Designing a helical minibinder against the GAF domain of a Nif-specific regulatory protein

The chemical problem at this site is to cover an oily helical surface while accommodating the charged and polar groups around it. The target is the GAF domain of the Nif-specific regulatory protein from Azorhizobium caulinodans, and the binder is a 70-residue, three-helix protein. All structures and binding outcomes here are predictions, with no measured affinities behind them.

Target sequence: RLEVTLANVVNVLSSMLQMRHGMICILDSEGDPDMVATTGWTPEMAGQIRAHVPQKAIDQIVATQMPLVVQDVTADPLFAGHEDLFGPPEEATVSFIGVPIKADHHVMGTLSIDRIWDGTARFRFDEDVRFLTMVANLVGQTV

Starting binder: SYAIALNFFIQLGRRAGPEERKVLDSQLERLKEMYRKSKSKRERKELKSAVEALEEAKRIGKEERKRRGE

Predicted structure:
């Protein structure tokens, strides 16, 4: 029931944030993915996502307990090896925004989106981070 | 389905403090602008659903604060 609820939450968020992909990742006690809810990937790719989550980016969010903004995933070593699921389809640039899901001062997971930048003005990351943080805080209280 | 997520967003509105309400208002304004500019029937349907979810979240939050005497 929780997994279905989280999947619907990320799906509605895709409409609100003009995202390419969305992901909620709930972690086990060792910091590895336990539950992953996604939107935007094909069913075949979504079936593989648990083995291909961007673990270094997730680890950084957990360690810092702070949002992570990566303006170009191809230029950031946190995404090395994740080009098939997170890389741009062509010459586009893909940005990533991830926020911690917290409960009782612990990061229990991450909420993230990625989005294609098409050469226009920069995205307003600060507003996106604030909204995602609100959603993530509620997810943490629900889990 | 979208209806399953609606309760989640209602709770978001119930819990929003003053600063968070400003974020919700800003996001709602952004979605309405996207709706006005969109020409895709599918996108317009999705945007309308998102607008309705945030408007309902805001309405429920306002009723809750009124009931508490805020």
């Amino acid at each position: 029931r929780l997994e279905v609820t989280l999947a619907n939450v990320v799906n509605v968020l895709s409409s609100m944030l003009q995202m390419r992909h969305g992901m909620i990742c709930i972690l086990d006690s060792e910091g590895d993915p336990d539950m992953v809810a996604t939107t935007g990937w094909t069913p075949e790719m979504a079936g593989q996502i648990r083995a291909h989550v961007p673990q270094k980016a997730i680890d950084q969010i957990v360690a810092t307990q702070m949002p992570l903004v990566v303006q170009d995933v191809t230029a950031d070593p946190l995404f090395a090896g994740h080009e098939d699921l997170f890389g741009p389809p062509e010459e586009a640039t893909v940005s990533f925004i991830g926020v911690p899901i917290k409960a009782d001062h612990h990061v229990m997971g991450t909420l993230s989106i990625d989005r294609i930048w098409d050469g226009t003005a920069r995205f307003r990351f600060d507003e996106d981070v604030r909204f995602l943080t609100m959603v993530a805080n509620l997810v943490g209280q629900t889990v | 389905s979208y209806a399953i997520a609606l309760n989640f967003f209602i709770q978001l509105g119930r819990r929003a403090g003053p600063e968070e309400r400003k974020v919700l208002d800003s996001q709602l304004e952004r979605l309405k602008e996207m709706y006005r500019k969109s020409k895709s029937k599918r996108e317009r349907k999705e945007l309308k659903s998102a607008v309705e979810a945030l408007e309902e979240a805001k309405r429920i939050g306002k009723e809750e604060r009124k009931r508490r005497g805020e």

Two helical stretches of the target form most of the site. One presents V9, V12 and M16, and the other F131, M134, V135 and L138, with R124, E127, D128 and R130 nearby. Each variant is built on the running best, initially the starting binder, and compared with it.

The first variant changes R to M at position 15, in the binder's first helix, where the arginine rests against target L138 and Q141. This is expected to reduce affinity. Methionine keeps the same neighbors, while binder L12 loses target V135 and binder A50 gains target S15. A polar tip may suit the spot beside Q141 better, but the contacts give no clear explanation.

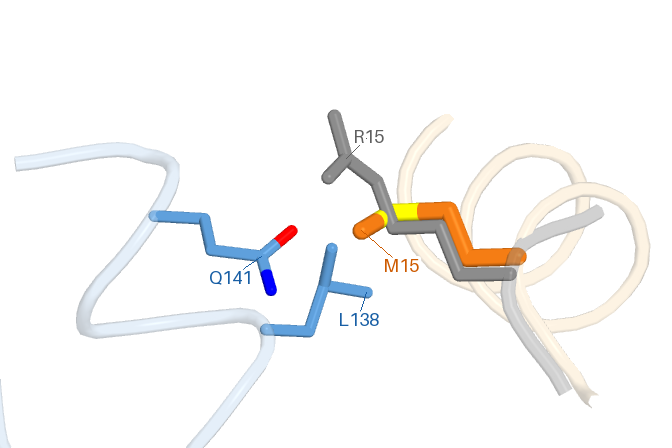
R to M at binder position 15 beside target L138 and Q141, with the old side chain gray, the new one orange and target residues blue. In every panel, a dashed line is a polar contact in that particular model; a bond that most other predictions lack is treated as absent in the text.

Next, the second helix takes L to F at position 24, S to A at 26, Q to M at 27 and L to F at 31. The leucines contact target M134 and M16 respectively, the serine grazes E127, and the glutamine lies on F131 while hydrogen bonding to the M16 backbone. The set is computed to be strongly unfavorable. No reliable binding arrangement emerges; the new rings may crowd the interface, though no single change can be blamed.

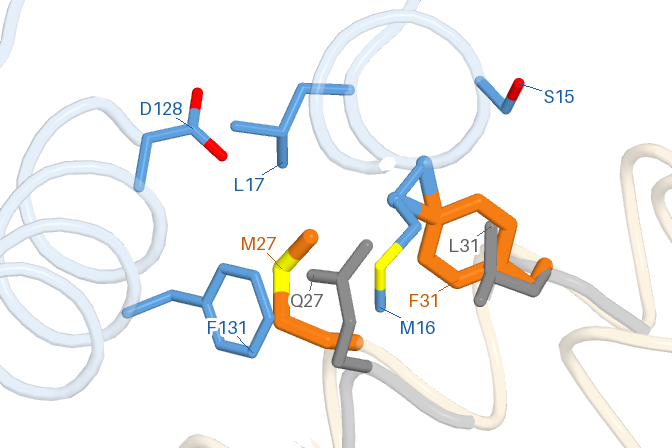
Q to M at position 27 and L to F at 31, with target M16, L17 and F131.

Another variant combines Y to L at position 2, Q to W at 11, E to M at 20 and L to W at 31. Binder Y2 has no lasting target contact, while the others meet target L138, M134 and M16 in turn. Affinity is expected to fall sharply, and the binder cannot be placed with confidence. Two tryptophans may be more than these positions can hold.

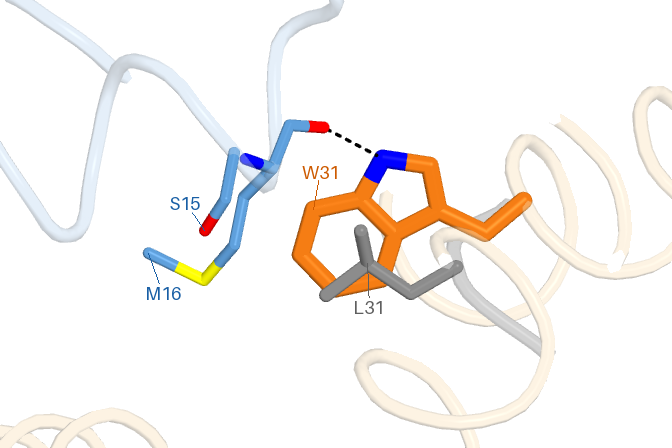
L to W at position 31, with target S15 and M16.

Now come F to Y at position 8, F to L at 9, L to Y at 12 and L to A at 31. Binder F8 sits among target V9, V135, L138 and V139, and binder F9 against V12, L13 and M16. Binder L12 covers M134, V135 and L138, and binder L31 meets M16. The combination is computed to be highly unfavorable, leaving the docking uncertain. Plausibly, it puts hydroxyls in oily surroundings while thinning the cover over target M16.

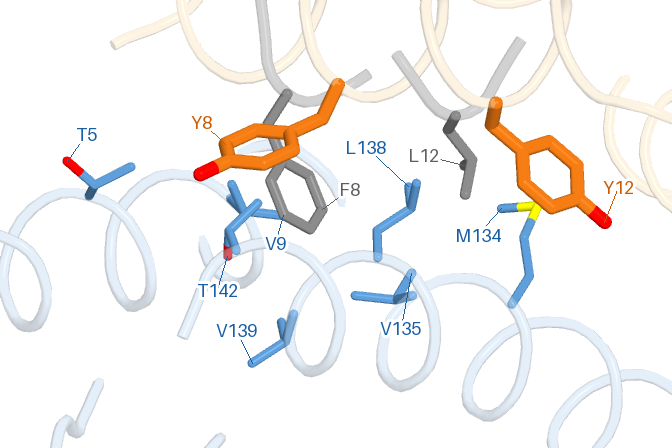
F to Y at position 8 and L to Y at 12, with target V9, M134, V135 and L138.

The following variant makes V to R at position 23, S to R at 26, E to D at 46 and L to H at 54. The valine nestles against target R130, F131 and M134, the serine and glutamate brush E127 and S15, and the leucine contacts M16. A large loss of affinity is expected. No dependable complex is predicted, perhaps partly because an arginine at 23 brings positive charge toward target R130.

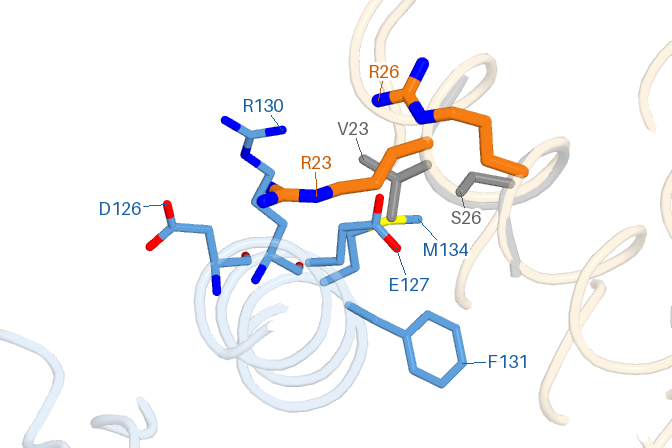
V to R at position 23 and S to R at 26, laid onto the earlier pose beside target E127, R130 and F131.

Then F to M at position 9 joins L to A at 12, L to R at 24 and E to M at 46. The phenylalanine covers the target's V12 and M16 patch, both leucines touch M134, and the glutamate skims S15. This is computed to be very unfavorable, with no settled pose. Shrinking one leucine and charging the other probably weakens the nonpolar packing around target M134.

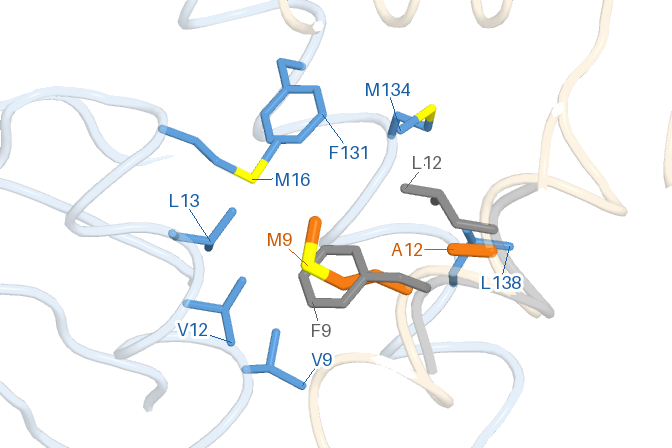
F to M at position 9 and L to A at 12, with target V12, M16, M134 and L138.

The next set is Q to M at position 27, M to Q at 34, E to R at 46 and K to I at 58. Binder Q27 has its backbone bond to target M16 and its contact with F131, binder M34 lies against Q18, E46 grazes S15, and K58 makes no steady contact. Together the changes are expected to enhance affinity, and all four enter the running best.

Binder M27 now packs against target L17 and F131, and binder Q34 hydrogen bonds to Q18. Binder R46 only brushes S14 and S15, and I58 stays off the target. Binder S26 also gains a hydrogen bond to E127, while binder R30 approaches the like-charged R124. Better matching, oily to oily and polar to polar, could explain the gain, but the credit belongs to the group. The same methionine was part of an earlier unfavorable set, so it guarantees nothing alone.

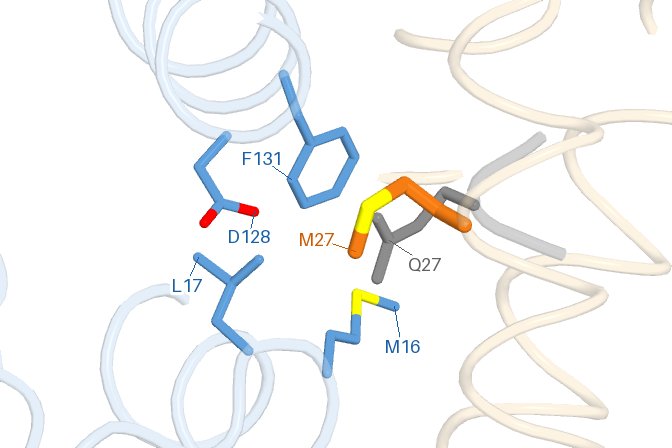
Q to M at position 27, with target M16, L17, D128 and F131.

On this background come A to M at position 16, V to L at 23, R to A at 30 and L to H at 31. The loop alanine grazes target M134, the valine meets R130, F131 and M134, and the leucine touches M16. The arginine forms salt bridges with target E127 and D128, close to R115 and R124. Affinity is expected to drop substantially. The binder shifts: its L23 trades M134 for E127, A30 loses the salt bridges, H31 makes only glancing contact, and L12 and L24 give up some packing. The damage seems spread across the interface.

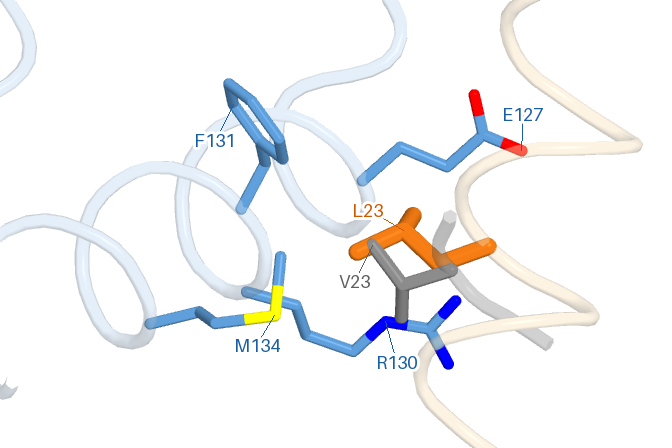
V to L at position 23, with target E127, R130, F131 and M134.

A further variant carries A to M at position 5, V to M at 23, L to I at 24 and R to S at 46. The alanine touches target V12, the valine and leucine share F131 and M134, and the arginine skims S14 and S15. The result is computed to be strongly unfavorable, and no trustworthy pose remains. The nonpolar positions stay nonpolar, which suggests that shape matters too.

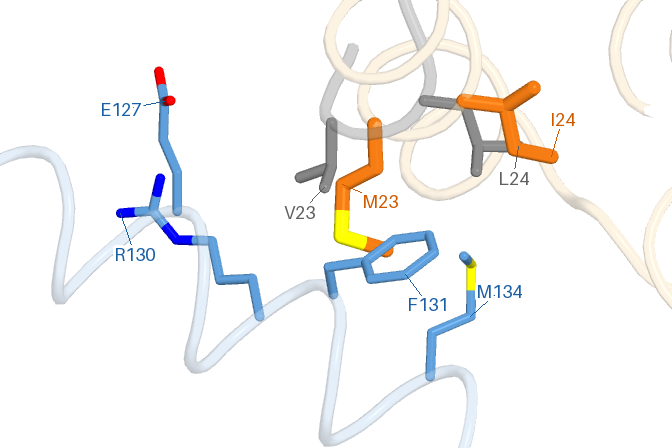
V to M at position 23 and L to I at 24, with target R130, F131 and M134.

M to A at position 27 is tried alone, shortening the side chain that lies against target L17 and F131. It is expected to reduce affinity greatly. Alanine makes no stable contact, and the bond from binder Q34 to target Q18 also disappears. This isolates the position and suggests that it needs enough reach to fill the space between those hydrophobic residues.

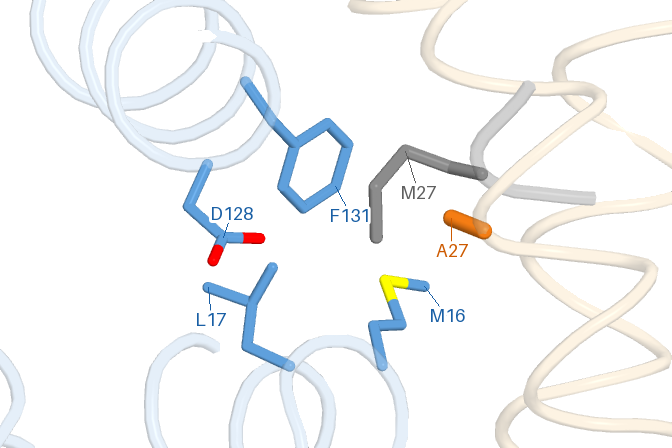
M to A at position 27, with target M16, L17 and F131.

A to E at position 3 alters a first-helix residue with no regular target contact. Expected affinity is essentially unchanged, and the alanine stays. The glutamate finds no partner either, presumably facing solvent.

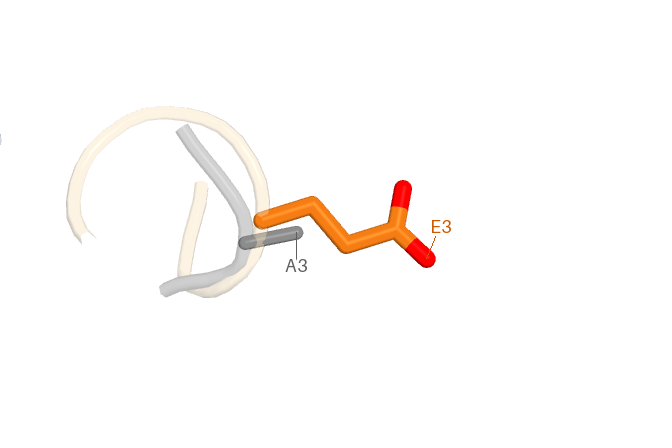
A to E at position 3, with no target residue close enough to draw.

In the third helix, A to L at position 50 replaces a residue that only skims target S15 and M16. The change is computed to be strongly favorable and joins the running best. Leucine packs against S15, while binder F8 gains target V12 and binder L12 gains F131, although the bond from binder Q34 to Q18 is lost. The larger side chain probably fills a gap and helps seat the first helix.

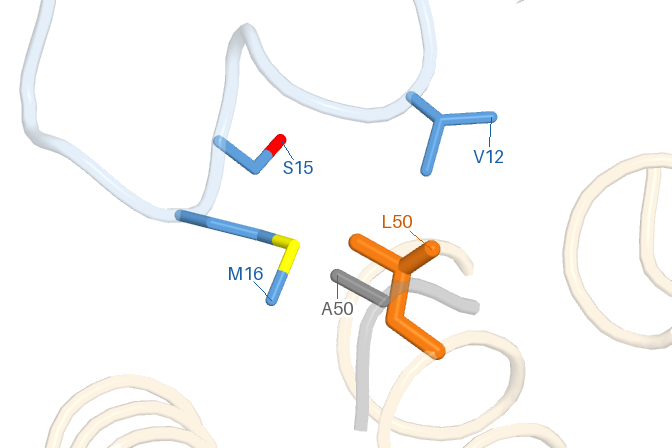
A to L at position 50, with target V12, S15 and M16.

A to E at position 3, still away from the target, is tried on the new running best. Again it is computed to be about neutral and is not kept. The glutamate makes no lasting contact here either.

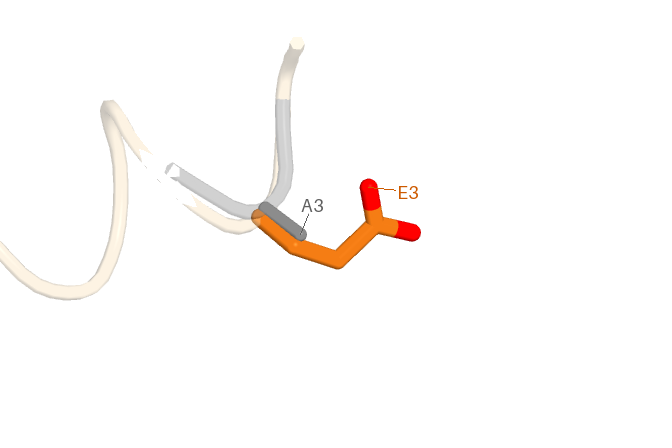
A to E at position 3, again with no target residue near enough to show.

L to E at position 12 alters a residue surrounded by target F131, M134, V135 and L138. A steep fall in affinity is expected, and the prediction no longer settles on a pose. Burying a carboxylate there would likely strip its water without supplying a charged partner.

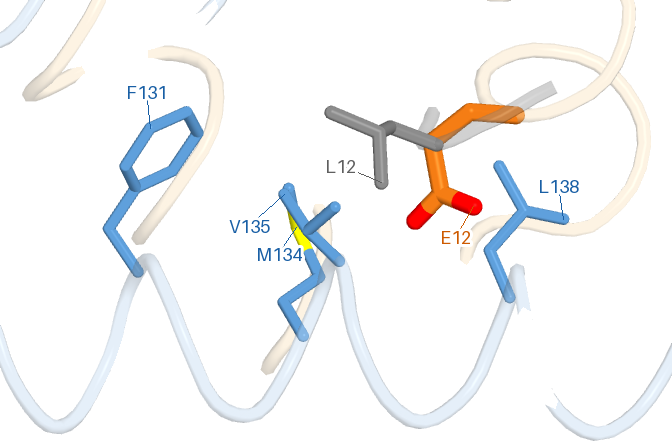
L to E at position 12, with target F131, M134, V135 and L138.

S to D at position 40 falls in a binder loop with no steady target contact. Computed affinity hardly moves, and serine is retained. The aspartate also stays clear of the interface, which probably explains the indifference.

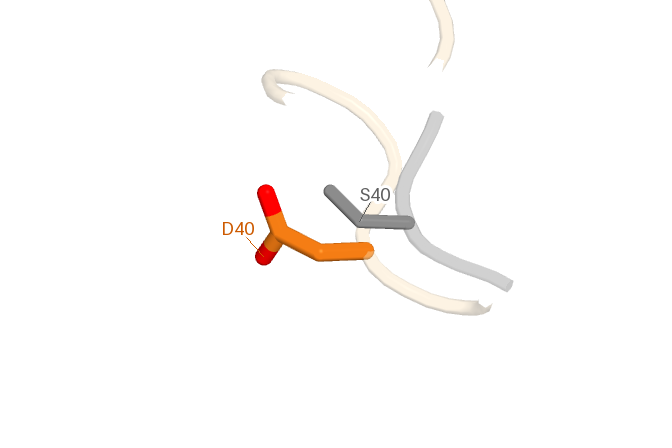
S to D at position 40, with no target residue within drawing range.

F to K at position 9 replaces the ring lying on target V12 and M16. This is computed to be severely unfavorable, with no convincing placement of the binder. A flexible, charged lysine is probably a poor substitute for that broad nonpolar face.

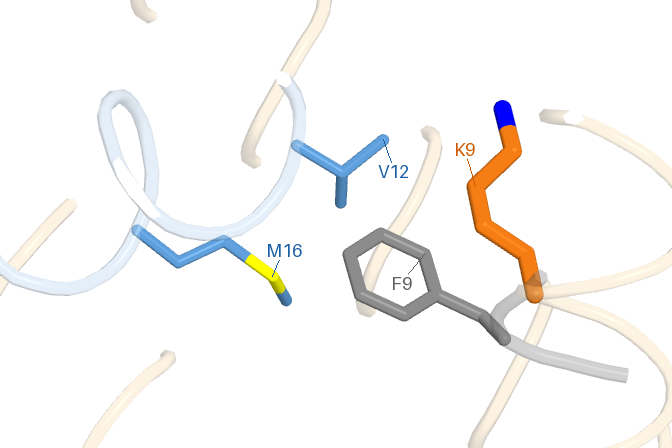
F to K at position 9, with target V12 and M16.

Next are F to N at position 8, L to Y at 12, L to A at 24 and R to A at 46. The phenylalanine contacts target V9, V12, V135 and L138, both leucines meet F131 and M134, and the arginine now hydrogen bonds to S15. The set is expected to reduce affinity heavily. Its pose is unresolved, plausibly because so much hydrophobic packing is disturbed at once.

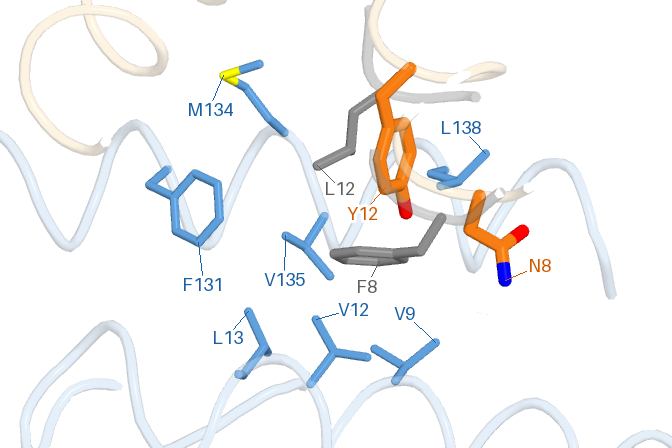
L to Y at position 12 and F to N at 8, laid onto the earlier pose beside target V9, F131, V135 and L138.

Another combination is I to N at position 4, F to H at 8, L to W at 12 and R to N at 30. The isoleucine touches target N8, the phenylalanine and leucine share V135 and L138, and the arginine pairs with E127 and D128. This is computed to be deeply unfavorable, and no reliable complex forms in the model. Added polarity at 8, bulk at 12 and lost charge at 30 could each contribute.

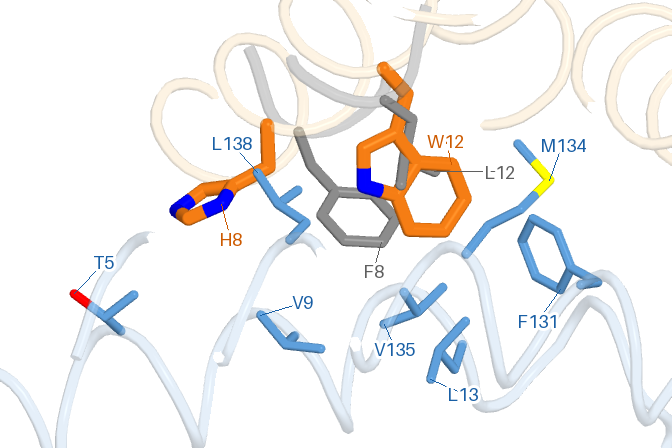
L to W at position 12 and F to H at 8, laid onto the earlier pose beside target V9, F131, V135 and L138.

Then come V to I at position 23, R to Q at 30, Q to R at 34 and L to N at 47. The valine meets target R130, F131 and M134, the arginine holds its salt bridges, and the glutamine and leucine lightly touch the region around target S15. Affinity is expected to decline. Binder I23 keeps the same partners and R34 bonds to the backbone of target S15 and M16, but Q30 forms no salt bridges and N47 loses touch. Binder L24 also loses F131, and R46 its bond to S15. The new bonds apparently do not repay these losses.

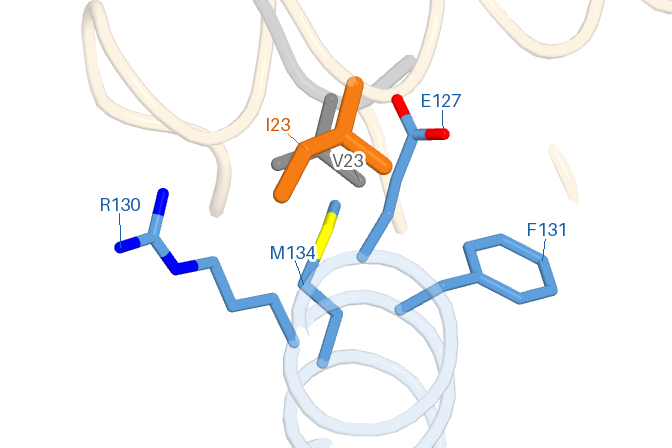
V to I at position 23, with target E127, R130, F131 and M134.

The overall best design carries Q to M at position 27, M to Q at 34, E to R at 46, A to L at 50 and K to I at 58. Its interface is confidently predicted, and it is expected to enhance affinity greatly over the start.

Final binder: SYAIALNFFIQLGRRAGPEERKVLDSMLERLKEQYRKSKSKRERKRLKSLVEALEEAIRIGKEERKRRGE

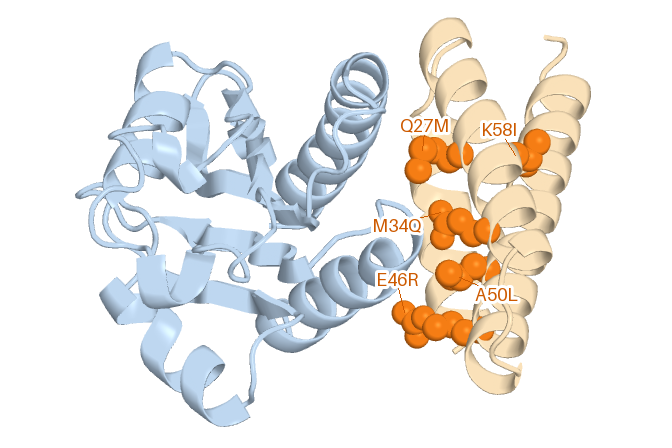
The final complex, with the target pale blue, the binder pale orange and the side chains that differ from the start as orange spheres.

For this target, the predictions favor a closely fitted hydrophobic center. Binder F8, F9 and L12 cover the surface from target V9, V12 and M16 across to V135 and L138, while binder V23 and L24 cover F131 and M134, and L31 meets M16. Single changes support a long side chain such as methionine at binder position 27, leucine over alanine at 50, and arginine over methionine at 15. At the rim, the favored design places binder R30 against target E127 and D128, with hydrogen bonds from binder S26 to E127 and binder R46 to S15, though none of these is tested alone.

The predictions argue most directly against charge at binder positions 9 and 12 and against shortening position 27. Combinations that reshape the center or add polarity to it also fare poorly, while binder positions 3 and 40 accept an acidic side chain with little computed effect.